The starting design was a 125-residue nanobody (VHH) modelled against bacterial aspartate 1-decarboxylase. Every structure and every effect on binding described here was computed, not measured.

Target sequence: MQRIICKSKLHGLHVTGKNLEYEGSITIDEDLLLASDILPNEMVQVINLNSGVRFETYIIKGERGSGVVYLNGGAARLGEVGDELIVMSSALMDTVDARNYTTRKIIVGPDNRVRE

Starting binder sequence: EVQLLESGGGEVQPGGSLRLSCAASGFTLSDGVNSWYRQAPGKQREWVSTINFVDRIYYAESVKGRFTISRDNAKNTLYLQMSSLRAEDTAVYYCAKIGFNPVNGSFWTTLRIYWGQGTLVTVKP

Predicted starting complex, target first:
Amino acid sequence: MQRIICKSKLHGLHVTGKNLEYEGSITIDEDLLLASDILPNEMVQVINLNSGVRFETYIIKGERGSGVVYLNGGAARLGEVGDELIVMSSALMDTVDARNYTTRKIIVGPDNRVRE
Amino acid sequence: EVQLLESGGGEVQPGGSLRLSCAASGFTLSDGVNSWYRQAPGKQREWVSTINFVDRIYYAESVKGRFTISRDNAKNTLYLQMSSLRAEDTAVYYCAKIGFNPVNGSFWTTLRIYWGQGTLVTVKP
């Protein structure tokens, strides 16, 4: 039996820009994606803590170390620059693997960057 | 104390091969994101390759098919096997780790990047 498991959770992301001309997506600094085990084109759930809106979209990789978080296309209408987001990724796992899996839970700083 | 120490750099002819090593102490490489970066004279540091904590491997387009990243968990060492080297590969190569640091009193983590001091690779003209 497979279960849908929360694979990773990024907390404390702040929207840095919006691009209405692109297809609906979210662009995120690739350093954050690698640390969260999230791939380009992966479907994620996004929660906007400022508005309470929850939506699904796919990932576009952003420049490593930039702190970029962009809402694109239709997603650009679901938040404003400065809004705080939670991004969650999911995985299908057999019950055995799911029992042994611990969700990767990450809080970033206000600039969305991996600290030195 | 956390340290990353690169070795294996040197001079090589075009088309040659080198193997870089990065020995880690004070933390475990396999619980984070391990990367190689390089910086050529007068240029910005650029990403080369990554192996993450679920063993997914990524390469910059400029090195695909020529470079191979690997990690030996028993030795706590990251490797970069470089082949078919070109003059444009001349750079100081850095080992880096993005680590997961627990937030005190919480199940959350923060991210921190740690850098080695670098090892010089020179591909002769």
């Amino acid at each position: 039996m497979q279960r849908i498991i929360c694979k990773s959770k990024l907390h404390g992301l702040h929207v840095t820009g919006k691009n209405l001309e692109y297809e609906g997506s979210i662009t995120i600094d690739e350093d954050l994606l690698l640390a969260s085990d999230i791939l380009p084109n992966e479907m994620v759930q996004v929660i906007n803590l400022n508005s309470g809106v929850r939506f699904e979209t796919y990932i576009i990789k952003g420049e490593r170390g930039s702190g970029v978080v962009y809402l694109n296309g239709g997603a650009a209408r679901l938040g404003e620059v400065g809004d705080e987001l939670i991004v969650m990724s999911s995985a299908l796992m057999d019950t055995v693997d799911a029992r042994n899996y611990t969700t990767r839970k990450i809080i970033v700083g206000p600039d969305n960057r991996v600290r030195e | 104390e956390v340290q990353l120490l690169e070795s294996g750099g040197g001079e090589v002819q075009p088309g040659g091969s080198l193997r870089l090593s990065c020995a880690a102490s004070g933390f475990t490489l396999s619980d984070g994101v391990n990367s190689w970066y390089r910086q050529a004279p007068g240029k910005q540091r650029e990403w080369v390759s990554t192996i993450n904590f679920v063993d997914r491997i990524y390469y910059a387009e400029s090195v695909k098919g020529r470079f191979t990243i690997s990690r030996d968990n028993a030795k706590n060492t990251l490797y970069l096997q470089m082949s078919s080297l070109r003059a444009e590969d001349t750079a100081v190569y850095y080992c880096a780790k993005i680590g997961f640091n627990p937030v005190n009193g919480s199940f959350w983590t923060t991210l921190r990047i740690y850098w080695g001091q670098g090892t010089l690779v020179t591909v002769k003209p």

Residues are numbered sequentially along each chain, not by an antibody scheme. The binder covered two neighbouring surfaces. Its CDR3 ran along the target strand from Arg104 to Ile107, where binder Thr109 made backbone hydrogen bonds and binder Trp108 reached across to target Lys9 and His11. Further along the loop, Leu111 and Ile113 paired with the backbone of target Arg115.

The second surface was the target helix carrying Asp31, Leu34 and Ala35, together with nearby loops. Binder Val33, Phe53, Tyr58 and Ile98 rested against the helix. Binder Arg56 formed a salt bridge with target Asp37, and binder Trp47 and Thr50 met target Arg64.

## Round 1: Phe53Met and Tyr58Phe

Within the binder, the Phe53Met and Tyr58Phe changes greatly decreased predicted affinity for the target, so the starting design remained the parent, the best design so far. In its CDR2, Phe53 lay against target Ala35, Asp37 and Arg104, and Tyr58 against target Leu34. The variant traded one ring for a flexible chain and removed the hydroxyl from the other. It could not be placed reliably on the target, and the cost could not be assigned to either substitution.

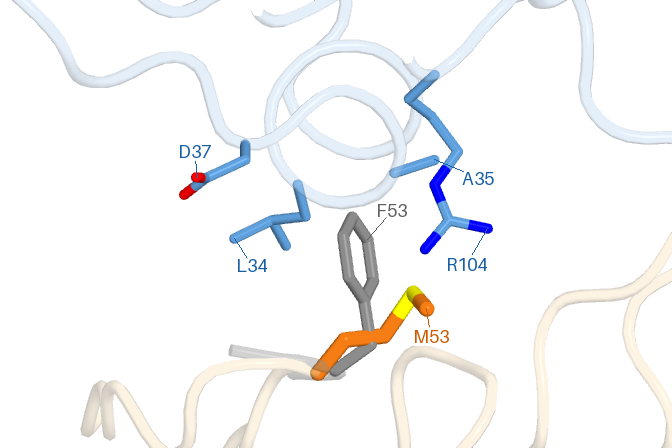
Phe53Met, overlaid on the parent's pose near target Leu34, Ala35, Asp37 and Arg104, with the old side chain in gray, the new one in orange and target residues in blue. These views use one predicted model apiece and draw its polar contacts as dashes; the text follows the consensus of the predictions, so the two can differ.

## Round 2: Phe107Pro and Thr109Tyr

With Phe107Pro and Thr109Tyr in place, the binder was predicted to outperform the parent, and both substitutions were carried forward. In CDR3, Pro107 still rested on target Lys105. Tyr109 kept the backbone pairing with target Lys105 and Ile107, though threonine's additional hydrogen bond disappeared. Elsewhere, binder Trp115 gained packing against target Glu116, while binder Leu111 lost its backbone bond to target Arg115. These contacts did not clearly explain the gain, although proline may have stiffened the loop in a useful shape.

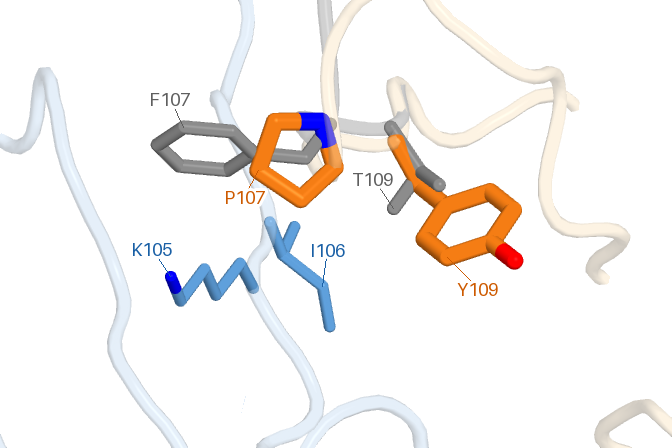
Phe107Pro and Thr109Tyr beside target Lys105 and Ile106.

## Round 3: Thr50Trp

Thr50Trp: a far worse binder in the prediction, and the parent stayed. In the starting design, this small CDR2 residue had hydrogen-bonded to target Arg64. The variant gave no dependable bound structure, but a bulky indole was plausibly hard to fit where threonine had been.

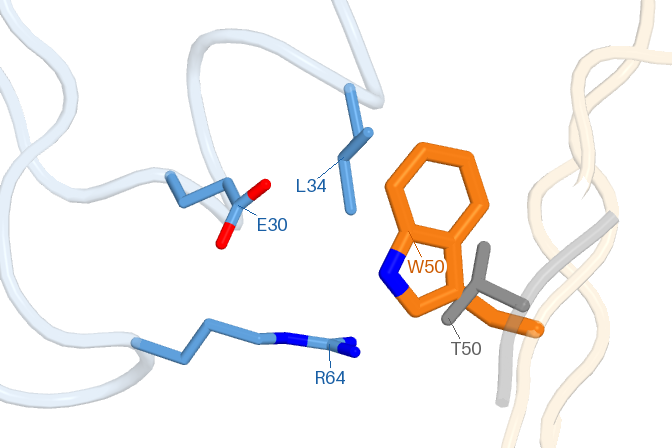
Thr50Trp with target Glu30, Leu34 and Arg64.

## Round 4: Val33Ala and Arg112Leu

When Val33Ala and Arg112Leu were applied, modelled contact with the target weakened sharply, and the pair was dropped. In the parent, Val33 of CDR1 touched target Leu34, and Arg112 of CDR3 lay against target Glu116. Alanine offered less hydrophobic surface, and leucine removed a positive charge beside an acidic residue. Either could have mattered, but the variant's position was too uncertain to show new contacts.

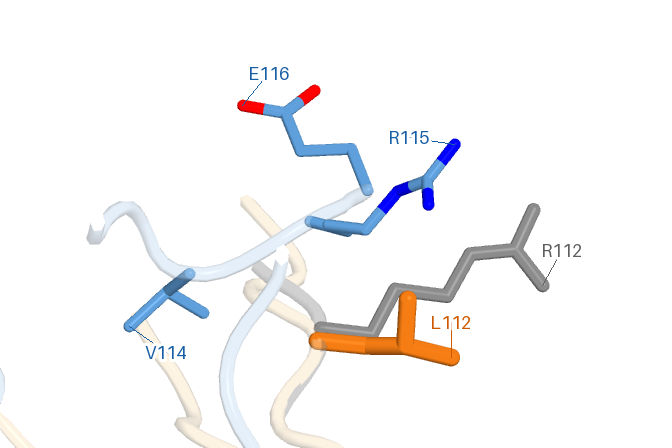
Arg112Leu near target Val114, Arg115 and Glu116.

## Round 5: Asp55Gly

Against the target, Asp55Gly made for an essentially unchanged binder in the calculation, and it was not kept. This CDR2 position had no consistent contact with the target as either aspartate or glycine, which probably explained why its side chain could be spared.

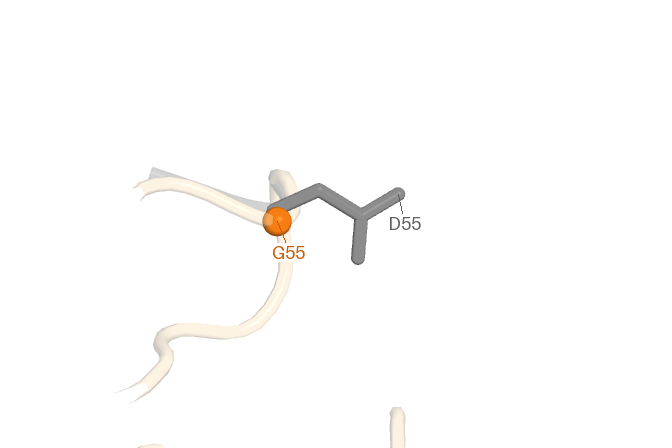
Asp55Gly, with no target residue near enough to be drawn.

## Round 6: Pro107Glu and Tyr109Ile

Within the binder, the Pro107Glu and Tyr109Ile changes lowered expected affinity by a wide margin, and the parent stood. Pro107 had leaned on target Lys105, and Tyr109 had paired with the target strand. A glutamate near a lysine might look attractive, yet no convincing complex emerged. Losing proline's rigidity, tyrosine's ring or both may have unsettled this stretch of CDR3.

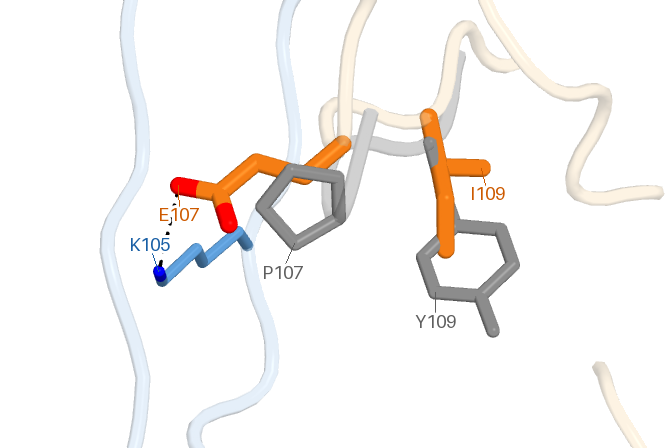
Pro107Glu and Tyr109Ile around target Lys105.

## Round 7: Val33Glu and Val54His

With Val33Glu and Val54His in place, the binder was predicted to fall far short of the parent and was set aside. Binder Val33 had contacted target Leu34, and Val54 in CDR2 had contacted target Asp37. The variant had no trustworthy placement. Putting a carboxylate against a leucine was a likely cost, though the larger histidine could also have contributed.

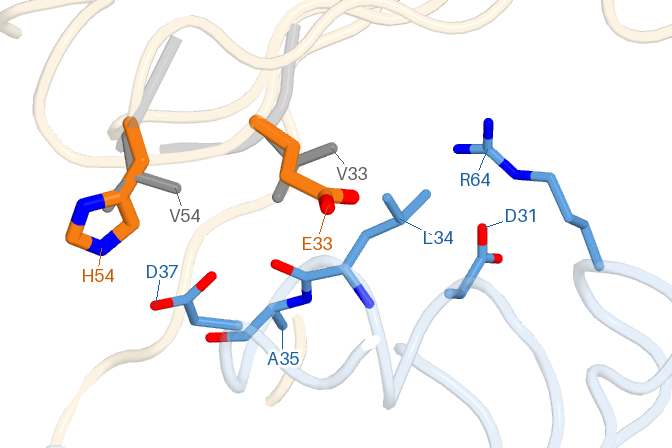
Val33Glu and Val54His, overlaid on the parent's pose, with target Asp31, Leu34, Ala35, Asp37 and Arg64.

## Round 8: Phe53Val and Leu111Trp

Phe53Val with Leu111Trp: a much poorer binder as modelled, so neither was retained. Leu111 of CDR3 had sat in a hydrophobic patch formed by target Ala35, Ile106 and Val114, where tryptophan may have been too large. Valine also had less reach than binder Phe53, which had spanned target Ala35, Asp37 and Arg104. With no reliable structure for the variant, both explanations remained open.

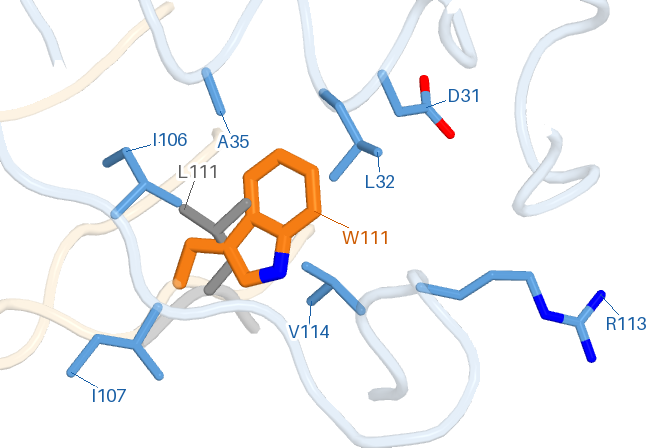
Leu111Trp among target residues including Leu32, Ala35, Ile106 and Val114.

## Round 9: Ile113Arg

When Ile113Arg was applied, predicted binding strengthened greatly, and the variant became the parent. In CDR3, Ile113 had packed against target Val114 and Glu116 and paired with the backbone of target Arg115. Arginine preserved all of this and added salt bridges to target Asp31 and Glu116. Its long aliphatic stem apparently stood in for isoleucine while its charged tip engaged the two acids, the likeliest source of the gain. Binder Leu111 also recovered its backbone bond to target Arg115, while binder Arg112 and Trp115 stopped packing against target Glu116.

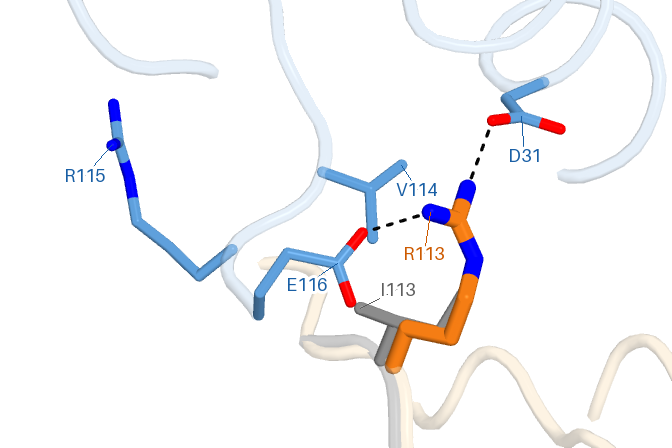
Ile113Arg with target Asp31, Val114, Arg115 and Glu116.

## Round 10: Asn52Thr and Ser106Asp

Against the target, Asn52Thr and Ser106Asp made for a far weaker predicted binder, which was discarded. Asn52 of CDR2 had grazed target Leu34 and Asp37, whereas threonine grazed only Leu34. Position 106 in CDR3 made no lasting contact before or after. Binder Pro107 lost its contact with target Lys105, and binder Asp31 gained a backbone hydrogen bond to target Arg104. These small shifts did not account for so large a drop.

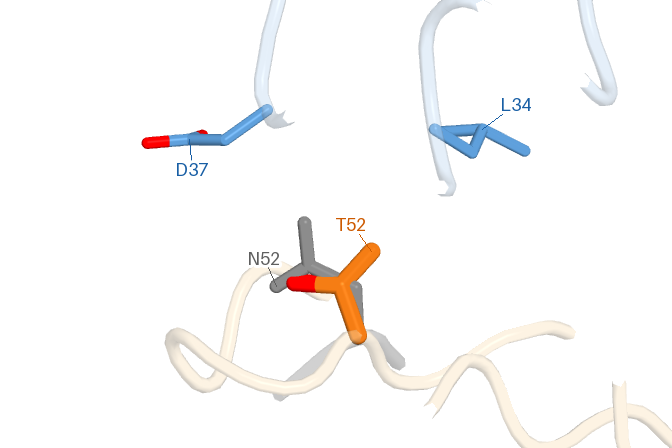
Asn52Thr near target Leu34 and Asp37.

## Round 11: Pro107Ile and Arg112Asn

Within the binder, the Pro107Ile and Arg112Asn changes decreased computed affinity, and the parent was retained. Isoleucine met target Lys105 as proline had, and asparagine met target Arg115 as arginine had. The contacts therefore offered no explanation, though a change in the preferred shape of CDR3 was possible.

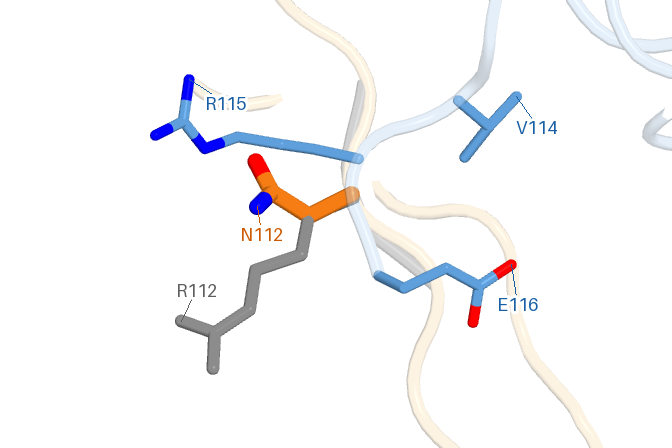
Arg112Asn beside target Val114, Arg115 and Glu116.

## Round 12: Thr50Trp

With Thr50Trp in place, this time alongside binder Arg113, the design underperformed the parent in the prediction and was not kept. Threonine had only brushed target Leu34 and Arg64, while tryptophan settled against Leu34. The added packing brought no net benefit, again suggesting that a large side chain fitted poorly here. The loss was milder than in round 3, perhaps because this parent was better anchored.

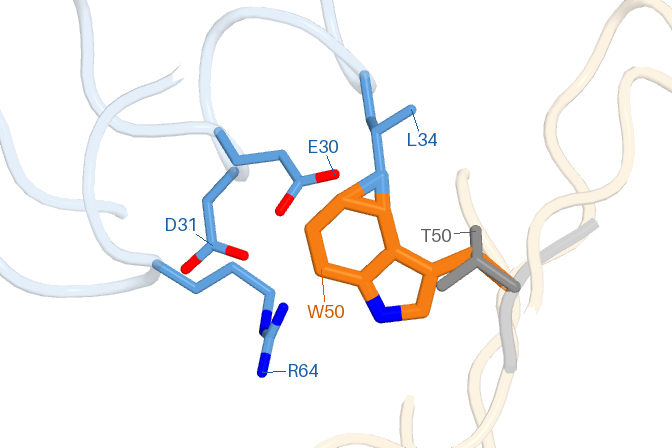
Thr50Trp with target Glu30, Asp31, Leu34 and Arg64.

## Round 13: Phe53Ile and Arg56Gln

Phe53Ile with Arg56Gln: no appreciable change in predicted binding, and the parent stayed. Isoleucine kept phenylalanine's contacts with target Asp37 and Arg104 but not with Ala35. Glutamine gave up arginine's salt bridge to target Asp37 and only skimmed target Leu39. Unless the two substitutions offset each other, neither the aromatic ring nor this salt bridge was essential. Loss of the ring alone was thus a doubtful explanation for rounds 1 and 8.

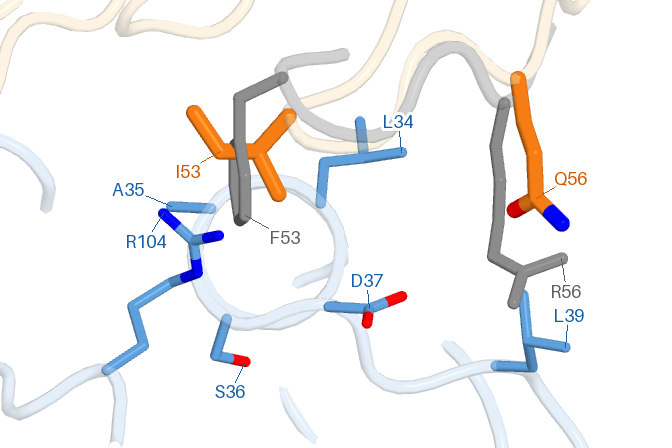
Phe53Ile and Arg56Gln facing target Leu34 to Asp37, Leu39 and Arg104.

## Round 14: Tyr109Asn

When Tyr109Asn was applied, the modelled hold on the target weakened severely, so tyrosine stayed. Asparagine made the same backbone bonds to target Lys105 and Ile107. However, binder Phe100 lost contact with target Ala35 and binder Pro107 with target Lys105, while binder Asp31 gained a backbone bond to target Arg104. This single substitution showed that the side chain mattered even where the contacts ran through the backbone, possibly because the ring supported the surrounding loop.

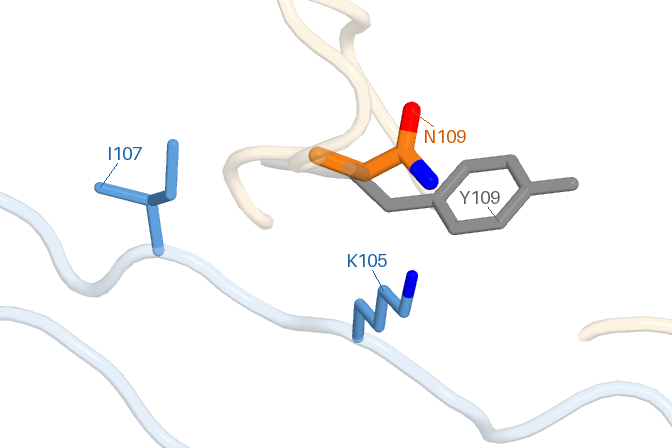
Tyr109Asn alongside target Lys105 and Ile107.

## Round 15: Val33Phe and Trp108Tyr

Against the target, Val33Phe and Trp108Tyr made for a much worse binder by computation, and both were left behind. Phenylalanine touched target Leu34 and Ala35 just as valine had. Tyrosine kept tryptophan's contacts with target His11, Lys105 and Ile107 but lost Lys9 and Ile106. Reduced coverage of the strands was a plausible cause, although extra bulk at binder position 33 could not be excluded.

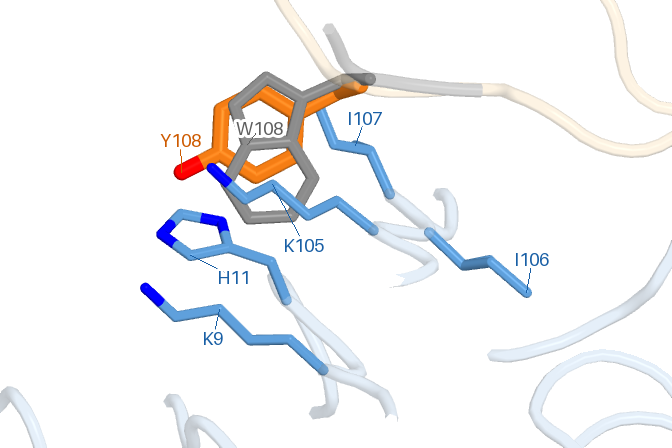
Trp108Tyr with target Lys9, His11, Lys105, Ile106 and Ile107.

## Round 16: Gly99Asn and Phe100Leu

Within the binder, the Gly99Asn and Phe100Leu changes increased predicted affinity, and this CDR3 pair was carried forward. Position 99 had no persistent target contact in either form. Phe100 had touched target Ala35, Arg104 and Ile106, whereas leucine touched only Arg104. Two hydrogen bonds appeared elsewhere, from the backbone of binder Asp31 to target Arg104 and from binder Asn52 to the backbone of target Leu34. The pair may have let CDR1 and CDR2 seat better, although the Asp31 bond had also appeared in the poorer variants of rounds 10 and 14.

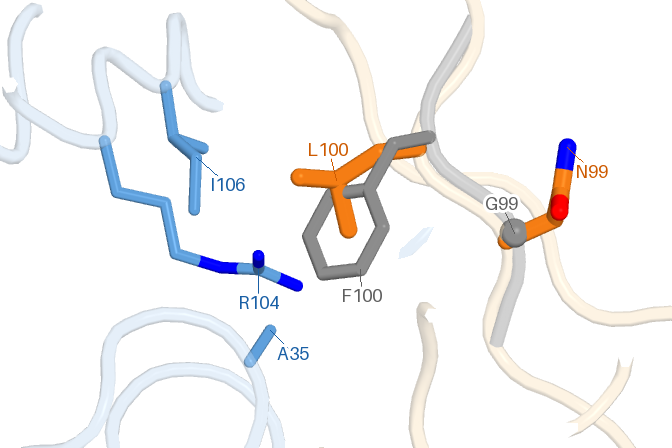
Gly99Asn and Phe100Leu near target Ala35, Arg104 and Ile106.

## Round 17: Asn99Pro and Leu100Phe

With Asn99Pro and Leu100Phe in place, the binder was predicted to trail the parent badly and was dropped. Asn99 had made no regular contact, Leu100 had rested on target Arg104, and the variant could not be positioned with confidence. Since earlier parents had tolerated Phe100, suspicion fell on proline, which restricts the backbone and removes its amide hydrogen. It was not tested alone, however.

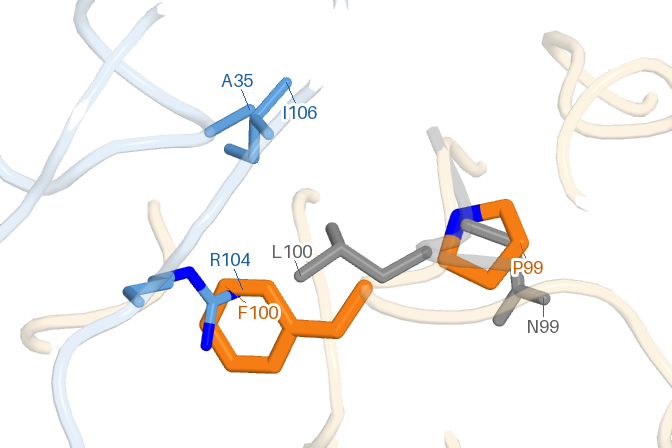
Asn99Pro and Leu100Phe, overlaid on the parent's pose, with target Ala35, Arg104 and Ile106.

## Round 18: Thr50Arg and Arg112Lys

Thr50Arg with Arg112Lys: far weaker expected binding, and the parent was kept. Arg50 retained threonine's contact with target Leu34 and formed a salt bridge with target Glu30, but it also brought positive charge close to target Arg64. Binder Asn52 lost its hydrogen bond to target Leu34. Lys112 lay against target Arg115 as arginine had. Repulsion or crowding at binder position 50 may have outweighed the new salt bridge, though the lysine could have shared the cost.

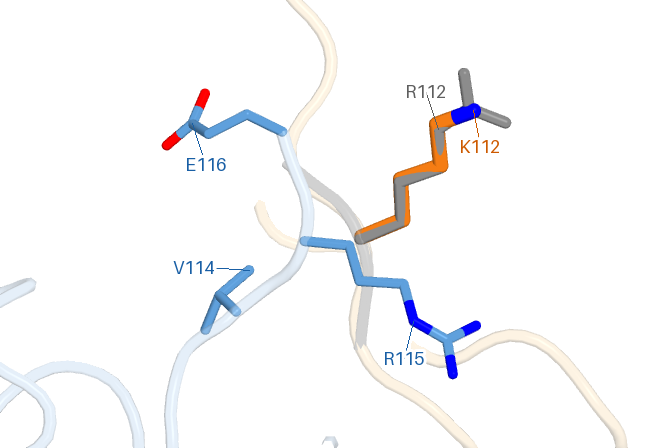
Arg112Lys next to target Val114, Arg115 and Glu116.

## The best design and what the predictions favored

The round 16 variant ranked highest, with a confidently modelled interface and far better predicted binding than the start. It carried Gly99Asn, Phe100Leu, Phe107Pro, Thr109Tyr and Ile113Arg.

Final binder sequence: EVQLLESGGGEVQPGGSLRLSCAASGFTLSDGVNSWYRQAPGKQREWVSTINFVDRIYYAESVKGRFTISRDNAKNTLYLQMSSLRAEDTAVYYCAKINLNPVNGSPWYTLRRYWGQGTLVTVKP

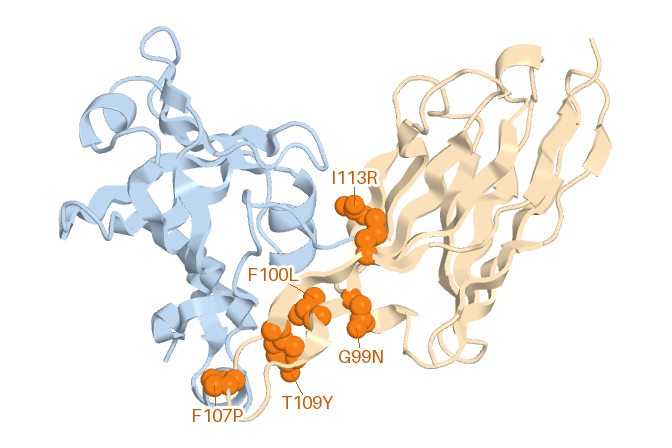
The whole final complex, with the target in pale blue, the binder in pale orange and the side chains that differ from the start as orange spheres.

The predictions favored a CDR3 that paired its backbone with the target in two places, through binder position 109 at target Lys105 and Ile107, and through binder positions 111 and 113 at target Arg115. Single substitutions gave the clearest side-chain preferences in the binder: arginine at 113 to reach target Asp31 and Glu116, tyrosine over asparagine at 109, and small threonine over tryptophan at 50.

Paired substitutions gave less certain support for a broad tryptophan at binder position 108 across the target strands, leucine at 111 in the hydrophobic patch, and a compact valine at 33 against the helix. The best binder also combined Asn99 with Leu100 and retained Asn52, Pro107 and Arg112. Its CDR2 allowed some latitude, with glycine tolerated at 55, and isoleucine at 53 together with glutamine at 56.

The predictions disfavored binders with a bulky residue at 50, and combinations that put glutamate at 33, proline at 99, a smaller ring at 108 or tryptophan at 111. They rewarded added charge where it met opposite charges while preserving the existing packing and backbone bonds.